# Designing a minibinder against RimM

Target, ribosome maturation factor RimM from an Oscillospiraceae bacterium: MEPDEACMAKQQYLECGMAASTHGVRGTLRLESWCDTPATLAALKTLYRKTSDGAFVPMKVRAASVQKNMVLVSFEELSTLEEAIPFKGTVFYADRNDIRKKRGDVFVADLIGLNVTDAESGEVYGTLSEVISPGGRDIYVVDDVRGGQFMIPVVAEFVREIVTEGEREGIYVSLIEGMRE

Starting design, a minibinder of 68 residues: RRFRRRRSRRRRRRRHANIAYLRYEEPESDDDIVELLKEILAFLKDDPEKYRLMKNIFRKFLEKRKRQ

Structure prediction before any mutation:
């Protein structure tokens, strides 16, 4: 294990939802979805909970269905309301390998901390701090190497290439005047 | 000492989504980009710093577009 650089290691287990309440008397939990859509969460066959010592424990999904903006999940390990009650408030994780992505899709977790670099000159402007999605379109919030923050709307004109692995790992951009102050 | 305001915490609910897909669509037309920036500005009204930054981006994009 390499102890010195966390930004090179990808998270294996990604937060995907949280049990907001119980549902019924047979152990079903009602989850708030943190996936792109609730259907993405409902399609997972295994979820994971994180123990107090940091280990990830699998919980097999017996059945799942979308209910409005929430997902009803029955686990093979939970059969009664009494068994389900302690899980209220539990954050569930998904194995990154179980989540299907379309070509060109990336996890936000893989973007945070990447260098934001000018596509033509190679100048490093800063590191990605946050992805926000006002109105359903993504904006990159960048911690500027000079201090402060600036924003880049995620459209092909501004965000030219995203590389999430290897030595060229980074976000490559073409800024217009004024974006960086 | 600077403390975060209550309103900024309401928008952090989207920051808990570590599983999100950033899908690349076909390039936006300039008119589509204008509409996107307007929507972004409306959602940023309660964050004065981000609103000002995005408004400047919007203005600069419109200036660039006029030179074409």
């Amino acid at each position: 294990m390499e102890p010195d650089e966390a930004c090179m290691a990808k998270q294996q287990y990604l937060e995907c939802g949280m049990a907001a309440s119980t549902h019924g008397v047979r152990g079903t939990l009602r989850l708030e979805s943190w996936c792109d859509t609730p259907a993405t969460l409902a399609a997972l066959k295994t979820l994971y909970r994180k123990t107090s010592d940091g280990a990830f424990v699998p919980m097999k999904v017996r059945a799942a269905s979308v209910q409005k903006n929430m997902v009803l999940v029955s686990f093979e390990e939970l059969s009664t309301l009494e068994e389900a009650i302690p899980f209220k408030g539990t954050v569930f994780y998904a194995d990154r390998n179980d989540i299907r992505k379309k070509r060109g899709d990336v996890f936000v977790a893989d973007l945070i901390g990447l260098n934001v670099t000018d596509a033509e000159s190679g100048e490093v402007y800063g590191t990605l701090s946050e992805v926000i999605s006002p109105g359903g379109r993504d904006i990159y919030v960048v911690d500027d190497v000079r201090g402060g923050q600036f924003m880049i709307p995620v459209v092909a004109e501004f965000v030219r290439e995203i590389v999430t692995e290897g030595e060229r790992e980074g976000i490559y951009v073409s800024l217009i005047e004024g974006m960086r102050e | 000492r600077r403390f975060r305001r209550r309103r900024s915490r309401r928008r952090r609910r989207r920051r808990h989504a570590n599983i999100a897909y950033l899908r690349y669509e076909e390039p936006e037309s300039d008119d589509d980009i204008v509409e996107l920036l307007k929507e972004i500005l409306a959602f940023l009204k309660d964050d004065p710093e981000k609103y000002r930054l995005m408004k400047n981006i919007f203005r600069k994009f419109l200036e660039k577009r006029k030179r074409q």

All structures and binding outcomes described here were computed, not measured.

The site on the target included a strand at D105 to F107, a region from E130 to V141, a stretch from Q149 to I162, and a loop at I176 to E181. The binder consisted of a long, arginine-rich loop, a short strand, a connecting loop and two helices. Each trial applied a set of swaps to the working design, the best one found up to that point.

## Trial 1: Y21->R, R23->A, F43->P and L44->Y

For these swaps, the model expected binding to fall sharply, and the starting design was kept.

The variant could not be placed reliably on the target. Binder Y21 had rested against target residues including D36, K101 and D105, while binder F43 had covered target P134 and G135. Proline at 43 may have disrupted the first helix, since it lacks the backbone NH that a helix uses for hydrogen bonding, but no swap was tested alone.

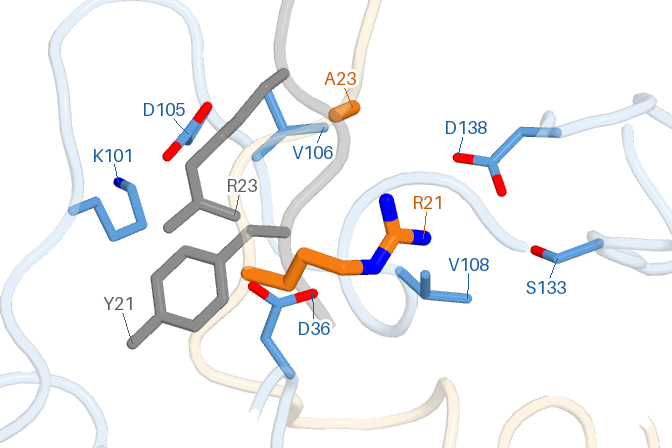
Y21->R and R23->A near target D36, K101 and D105, with the variant laid onto the earlier pose, old side chains in gray, new ones in orange and target residues in blue. Dashes in these pictures mark polar contacts in a single prediction; only those that persist from model to model count as bonds in the text.

## Trial 2: R13->Y and K50->F

Against the target, this pair made for a better predicted binder, which became the working design.

Binder R13 had no lasting contact, whereas Y13 lay against target E130 and I132. In the second helix, F50 kept the lysine's partners, target I132 and M151. An aromatic ring plausibly suited these nonpolar residues better than a charged side chain. The pose also shifted and the binder's first few residues gained contacts, so the cause may have been shared.

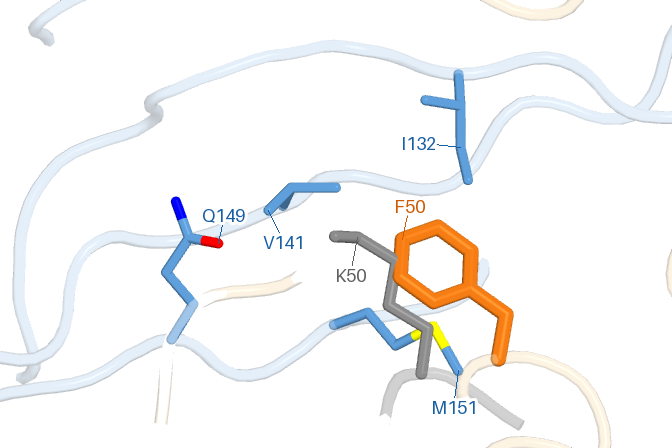
K50->F beside target I132, V141, Q149 and M151.

## Trial 3: R5->Y, I40->S, F43->M and K60->D

This variant brought a large loss of predicted affinity and was discarded.

No dependable pose emerged. Binder R5 had formed a salt bridge with target E130, which tyrosine could not reproduce. Binder I40 had packed against target R137 and I139, and serine offered far less nonpolar surface. The swaps also removed the binder's ring at 43 and put an acid at 60, near the target's acidic final loop. Any of these could have contributed.

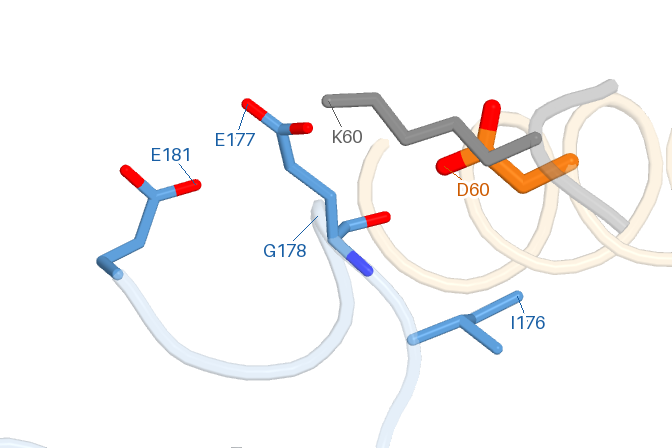
K60->D near target I176, E177, G178 and E181.

## Trial 4: R12->Q and R14->D

Were the binder to take on these swaps, the expected result would be a severe loss of binding. The working design stood.

Binder R12 had made a backbone hydrogen bond with target S133, which Q12 only grazed. Binder R14 had bonded to the backbone of target V131 and formed a salt bridge with target D138, while D14 held no stable contact. Reversing the charge probably turned that attraction into repulsion.

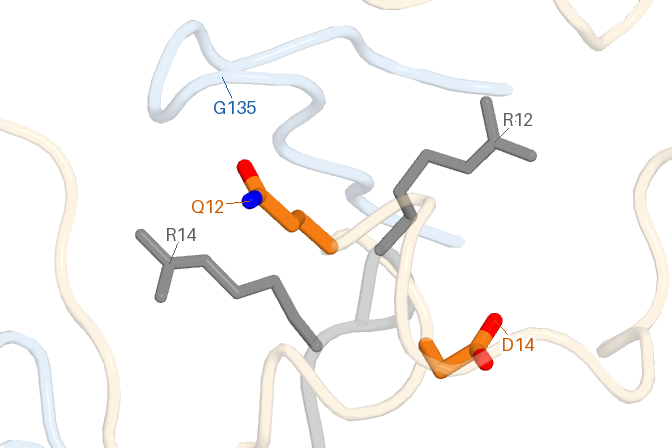
R14->D and R12->Q near target G135, with the old binder laid onto the new pose.

## Trial 5: I57->V and F61->Y

For these two swaps in the second helix, the model expected binding to rise, and both were carried forward.

The smaller binder V57 still met target P153 and M179. Binder Y61 kept target F158 as a partner but exchanged target E157 for the nonpolar I176. Binder F50 now also reached target V141. The helix may have settled more closely onto this hydrophobic surface, although the contributions of the two swaps could not be separated.

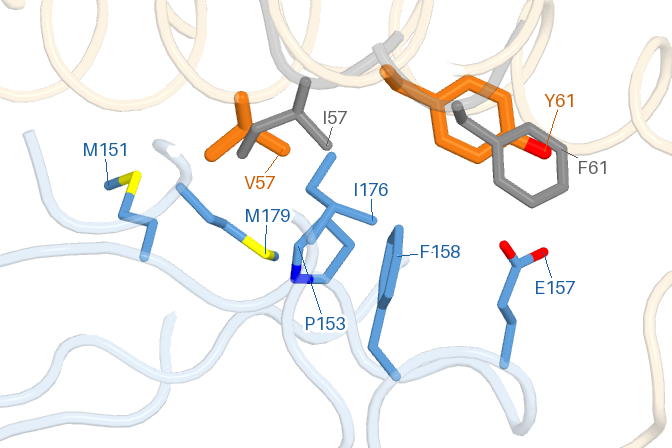
I57->V and F61->Y among target P153, F158, I176 and M179.

## Trial 6: R9->P and R15->K

These swaps made for an essentially unchanged binder in the prediction, and neither was kept.

Binder position 9 made no consistent contact as either residue. Binder R15 had formed salt bridges with target D36 and D138, whereas K15 lay against target W34. Losing those bridges at no evident net cost suggested that they were not essential in this pose.

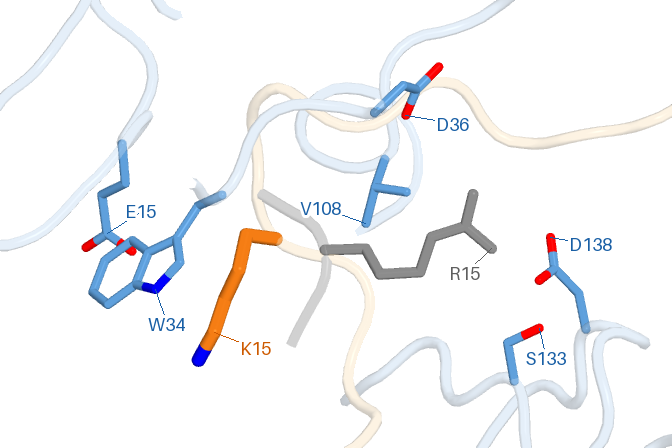
R15->K near target W34, D36 and D138.

## Trial 7: E25->L and L36->Y

This variant left predicted affinity about level, so the working design was retained.

Binder L25 reached target V159, where the glutamate had found no regular partner. Binder Y36 kept the contact with target R137, added target V155 and hydrogen-bonded to the backbone of target D138. Although binder E26 lost touch with target A156, the contacts did not clearly explain why these additions brought no benefit.

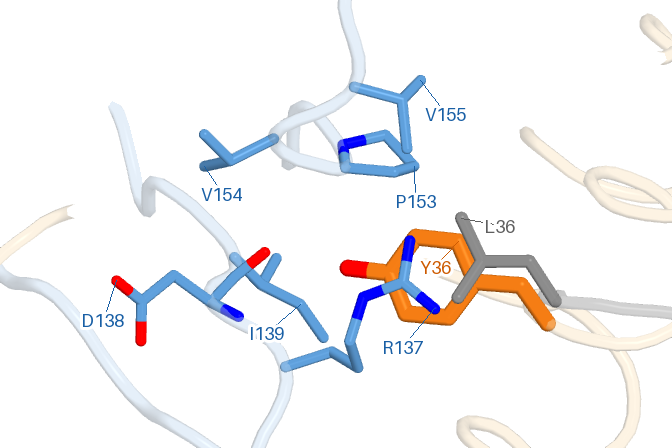
L36->Y near target R137, D138 and V155.

## Trial 8: I33->S and L36->E

Were the binder to adopt this pair, the predicted result would be much weaker binding. Both swaps were dropped.

The model found no convincing pose. Binder I33 had packed against target E157, and binder L36 against target R137. Glutamate might seem a natural partner for arginine, but long charged side chains also offer nonpolar stems for packing. Since tyrosine had been tolerated at 36, the loss of hydrophobic bulk from this helix face was a plausible cause.

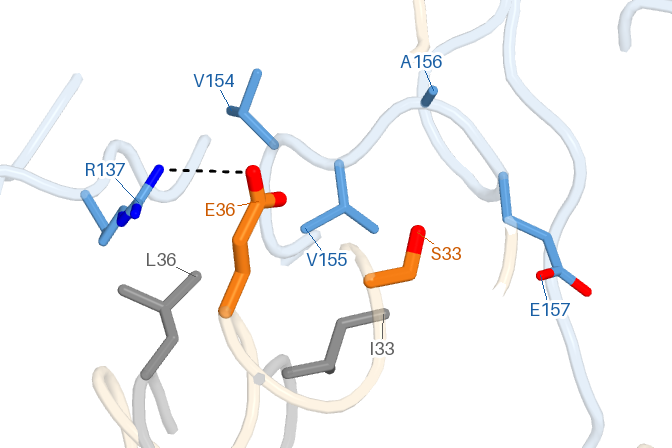
L36->E and I33->S near target R137, V155 and E157.

## Trial 9: F3->R, Y21->M, L22->V and E25->P

For this set, the model expected binding to rise, and the variant became the working design.

Binder position 3 had no persistent contact before or after. Binder Y21 had by now been packing only on target D105. The flexible M21 also reached target I99, K101, V106 and F107, and made a hydrogen bond through its backbone to target D36. Binder V22, a residue that favors strands, exchanged packing on target V106 and I162 for a backbone bond with V106 and contact with D138. Binder P25, unlike the glutamate, nestled among target V154, V155, A156, V159 and I162.

The pose shifted, and binder N18, A20 and Y24 formed backbone bonds with target A109, V108 and G104, respectively. Better strand pairing probably helped, though no single swap could be credited.

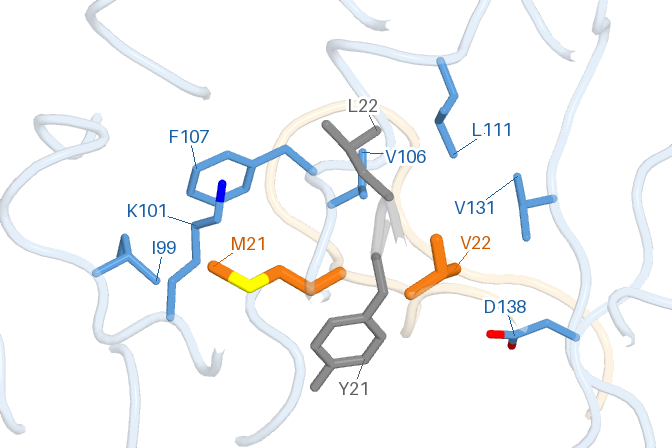
Y21->M and L22->V near target I99, V106, F107 and D138, with the old binder laid onto the new pose.

## Trial 10: R23->P and L53->V

Against the target, these swaps made for a worse predicted binder and were set aside.

Binder position 23 only brushed the target as either residue, though proline could have strained the strand. Binder L53 had packed on target Q149 and M151, but the shorter V53 made no lasting contact. Binder F50 also lost target I132 and V141, suggesting that the second helix had loosened.

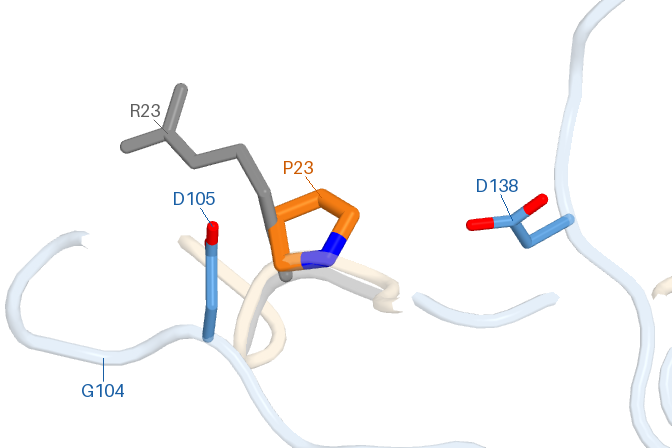
R23->P near target G104, D105 and D138.

## Trial 11: F50->A and K60->Y

This variant showed a steep drop in predicted affinity, and the working design stayed.

Binder F50 had spanned target I132, V141 and M151, while A50 touched only M151. Binder Y60 packed on target I176 but gave up the lysine's salt bridge with target E181. Binder L37, I40 and M54 each lost a contact as well. Removing the ring may have left a gap that unsettled both helices, with the lost charge pair adding to the cost.

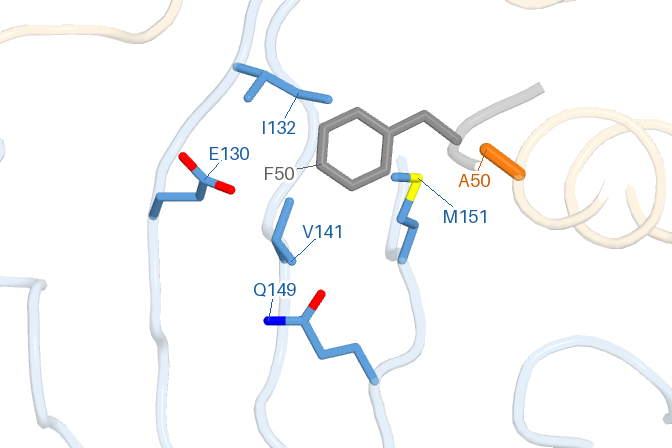
F50->A beside target I132, V141 and M151.

## Trial 12: E26->H and L37->G

Were the binder to take on these swaps, the modelled result would be a major loss of binding. They were not kept.

No reliable pose remained. Binder E26 had bonded to target A156 through its backbone, which histidine could in principle also do. Binder L37 had packed on target P153. Glycine removed that side chain and tends to destabilize helices, making it the likelier, though unproven, cause.

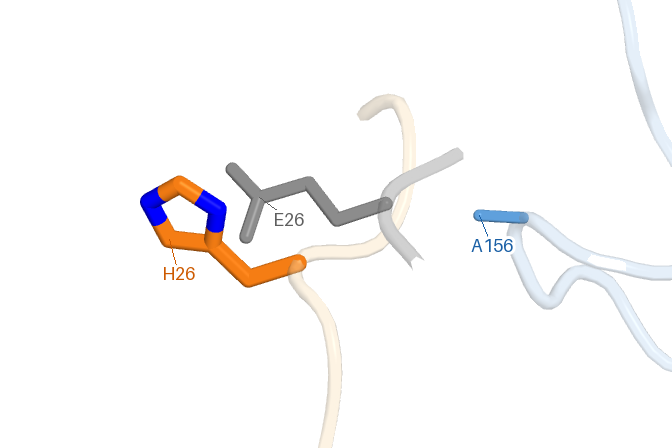
E26->H beside target A156.

## Trial 13: M21->Y and F50->L

For this pair, the model expected binding to fall, and the working design was unchanged.

Restoring tyrosine at binder position 21 lost the packing on target I99 and V106 and the hydrogen bond to target D36. Binder N18 and E26 also lost their backbone bonds to the target. Binder L50 merely skimmed target I132 and M151 and no longer reached V141. Being hydrophobic was apparently not enough at these positions, and shape seemed to matter too.

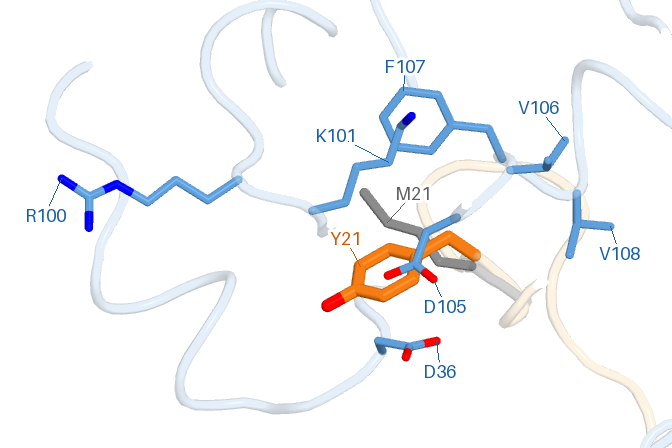
M21->Y near target D36, K101, D105 and F107.

## Trial 14: R14->P, S29->E, F43->M and L44->K

These swaps made for a far worse predicted binder, and none was carried forward.

The variant had no trustworthy pose. Binder R14 and S29 had touched the target only lightly, though E29 risked repulsion from target E157. Binder F43 and L44 had both packed on target P134, so losing the ring and introducing a charge may have spoiled that patch. Every variant that replaced F43 fared badly in the predictions, but always with other swaps present.

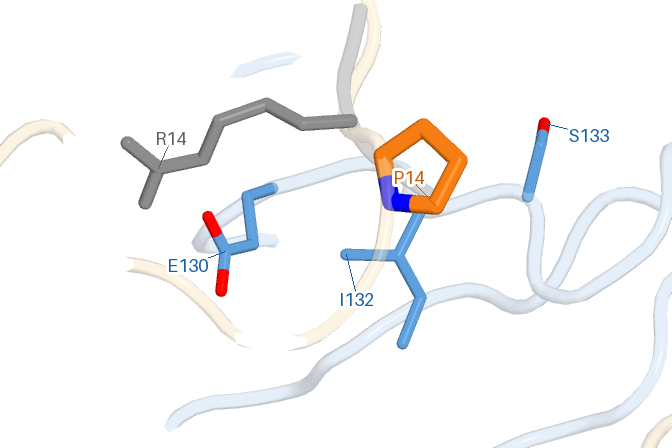
R14->P near target E130, I132 and S133.

## Trial 15: R4->E and E26->Q

This variant gave a gain in predicted affinity and became the working design.

Binder position 4 had no steady partner as either residue, and binder Q26 preserved the backbone bond with target A156. Elsewhere, binder H16 gained a hydrogen bond to target S133. Removing a negative charge near target E157 may have helped, but the contacts at the swapped positions did not explain the gain.

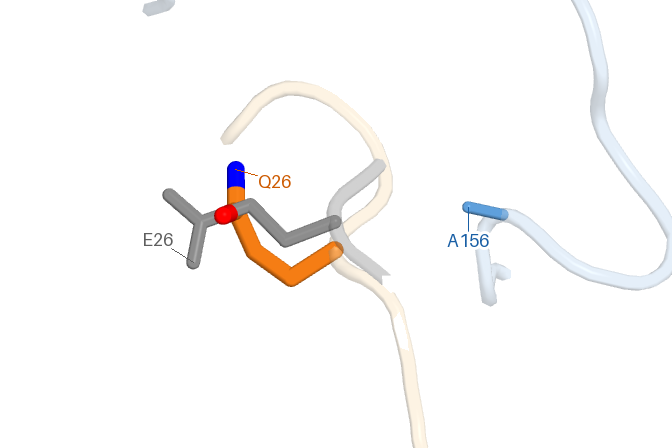
E26->Q beside target A156.

## Trial 16: A20->S and E39->Q

Were the binder to adopt these swaps, the expected result would be little change in binding. The working design was kept.

Binder S20 retained the backbone bond with target V108 and added a hydrogen bond to target D36. Binder Q39 just grazed target G135, where the glutamate had made no stable contact. The new bond may have done little more than replace bonds to water.

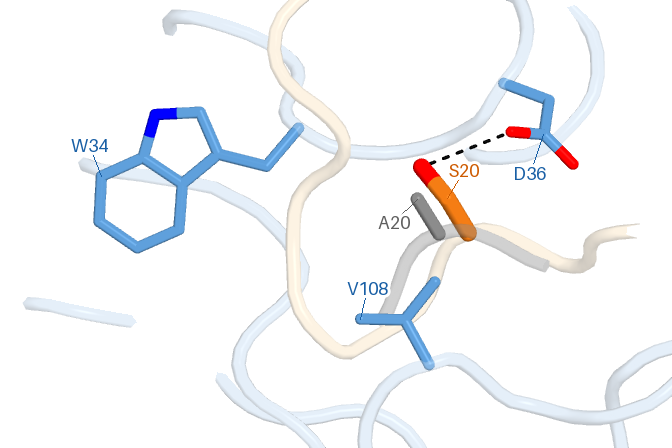
A20->S near target W34, D36 and V108.

## Trial 17: R23->N and Q26->I

For these swaps, the model expected binding to fall, and both were discarded.

Binder N23 packed on target G104 and hydrogen-bonded to target D105, which the arginine had only brushed. Binder I26 packed on target V154, V155, V159 and I162 but lost the backbone bond with target A156. Binder V22 also lost its packing on target V108 and D138. The new contacts seemingly came at the expense of the existing fit along the strand and loop.

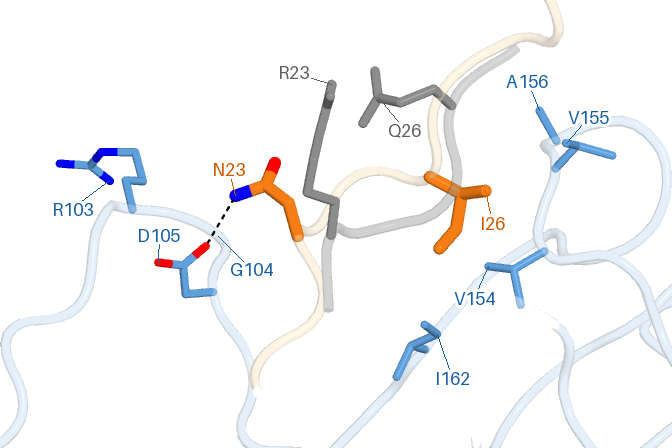
Q26->I and R23->N near target G104, D105, V155 and A156.

## The final design

The best design overall came from trial 15. It had a confidently modelled interface and was predicted to bind far better than the start. It carried F3->R, R4->E, R13->Y, Y21->M, L22->V, E25->P, E26->Q, K50->F, I57->V and F61->Y.

Final sequence: RRRERRRSRRRRYRRHANIAMVRYPQPESDDDIVELLKEILAFLKDDPEFYRLMKNVFRKYLEKRKRQ

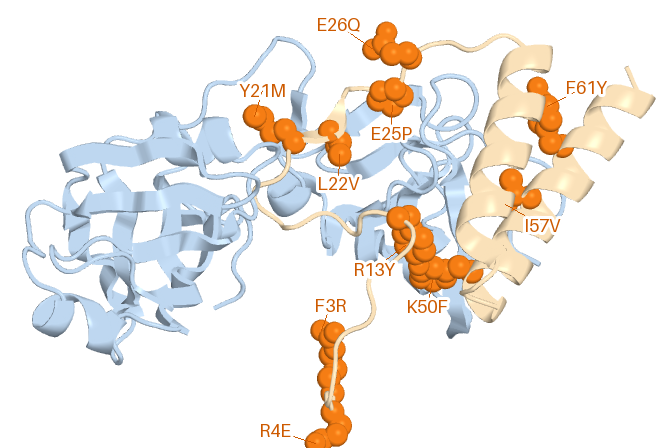
The final complex, with the target in pale blue, the binder in pale orange and side chains that differ from the start as orange spheres.

## What this target wants from a binder

The predictions favored a binder whose residues 18 to 24 paired through the backbone with target G104 to A109. Methionine at 21 and valine at 22 suited this arrangement. They were followed by proline at 25, against the target's nonpolar patch around V155 and I162, and glutamine at 26, with its backbone bonded to target A156. In the preceding loop, binder Y13 packed on target I132 and P134, and binder H16 bonded to target S133 and D138.

The favored helices presented mostly hydrophobic faces. Binder I33, L36, L37, I40, F43 and L44 covered target P134 to I139, P153 and E157. Binder position 50 did best with phenylalanine against target I132, V141 and M151. Binder L53, M54, V57 and Y61 continued the packing across target M151, P153, F158 and I176, while binder K60 supplied a positive charge for target E181.

The predictions disfavored variants that shrank these helix side chains, made them polar, or put proline or glycine in the first helix. Variants with an acid at binder position 14 or 60 also fared poorly, and added contacts were no gain when established backbone bonds or packing were lost. Because the swaps always came in groups, these preferences described combinations more securely than individual residues.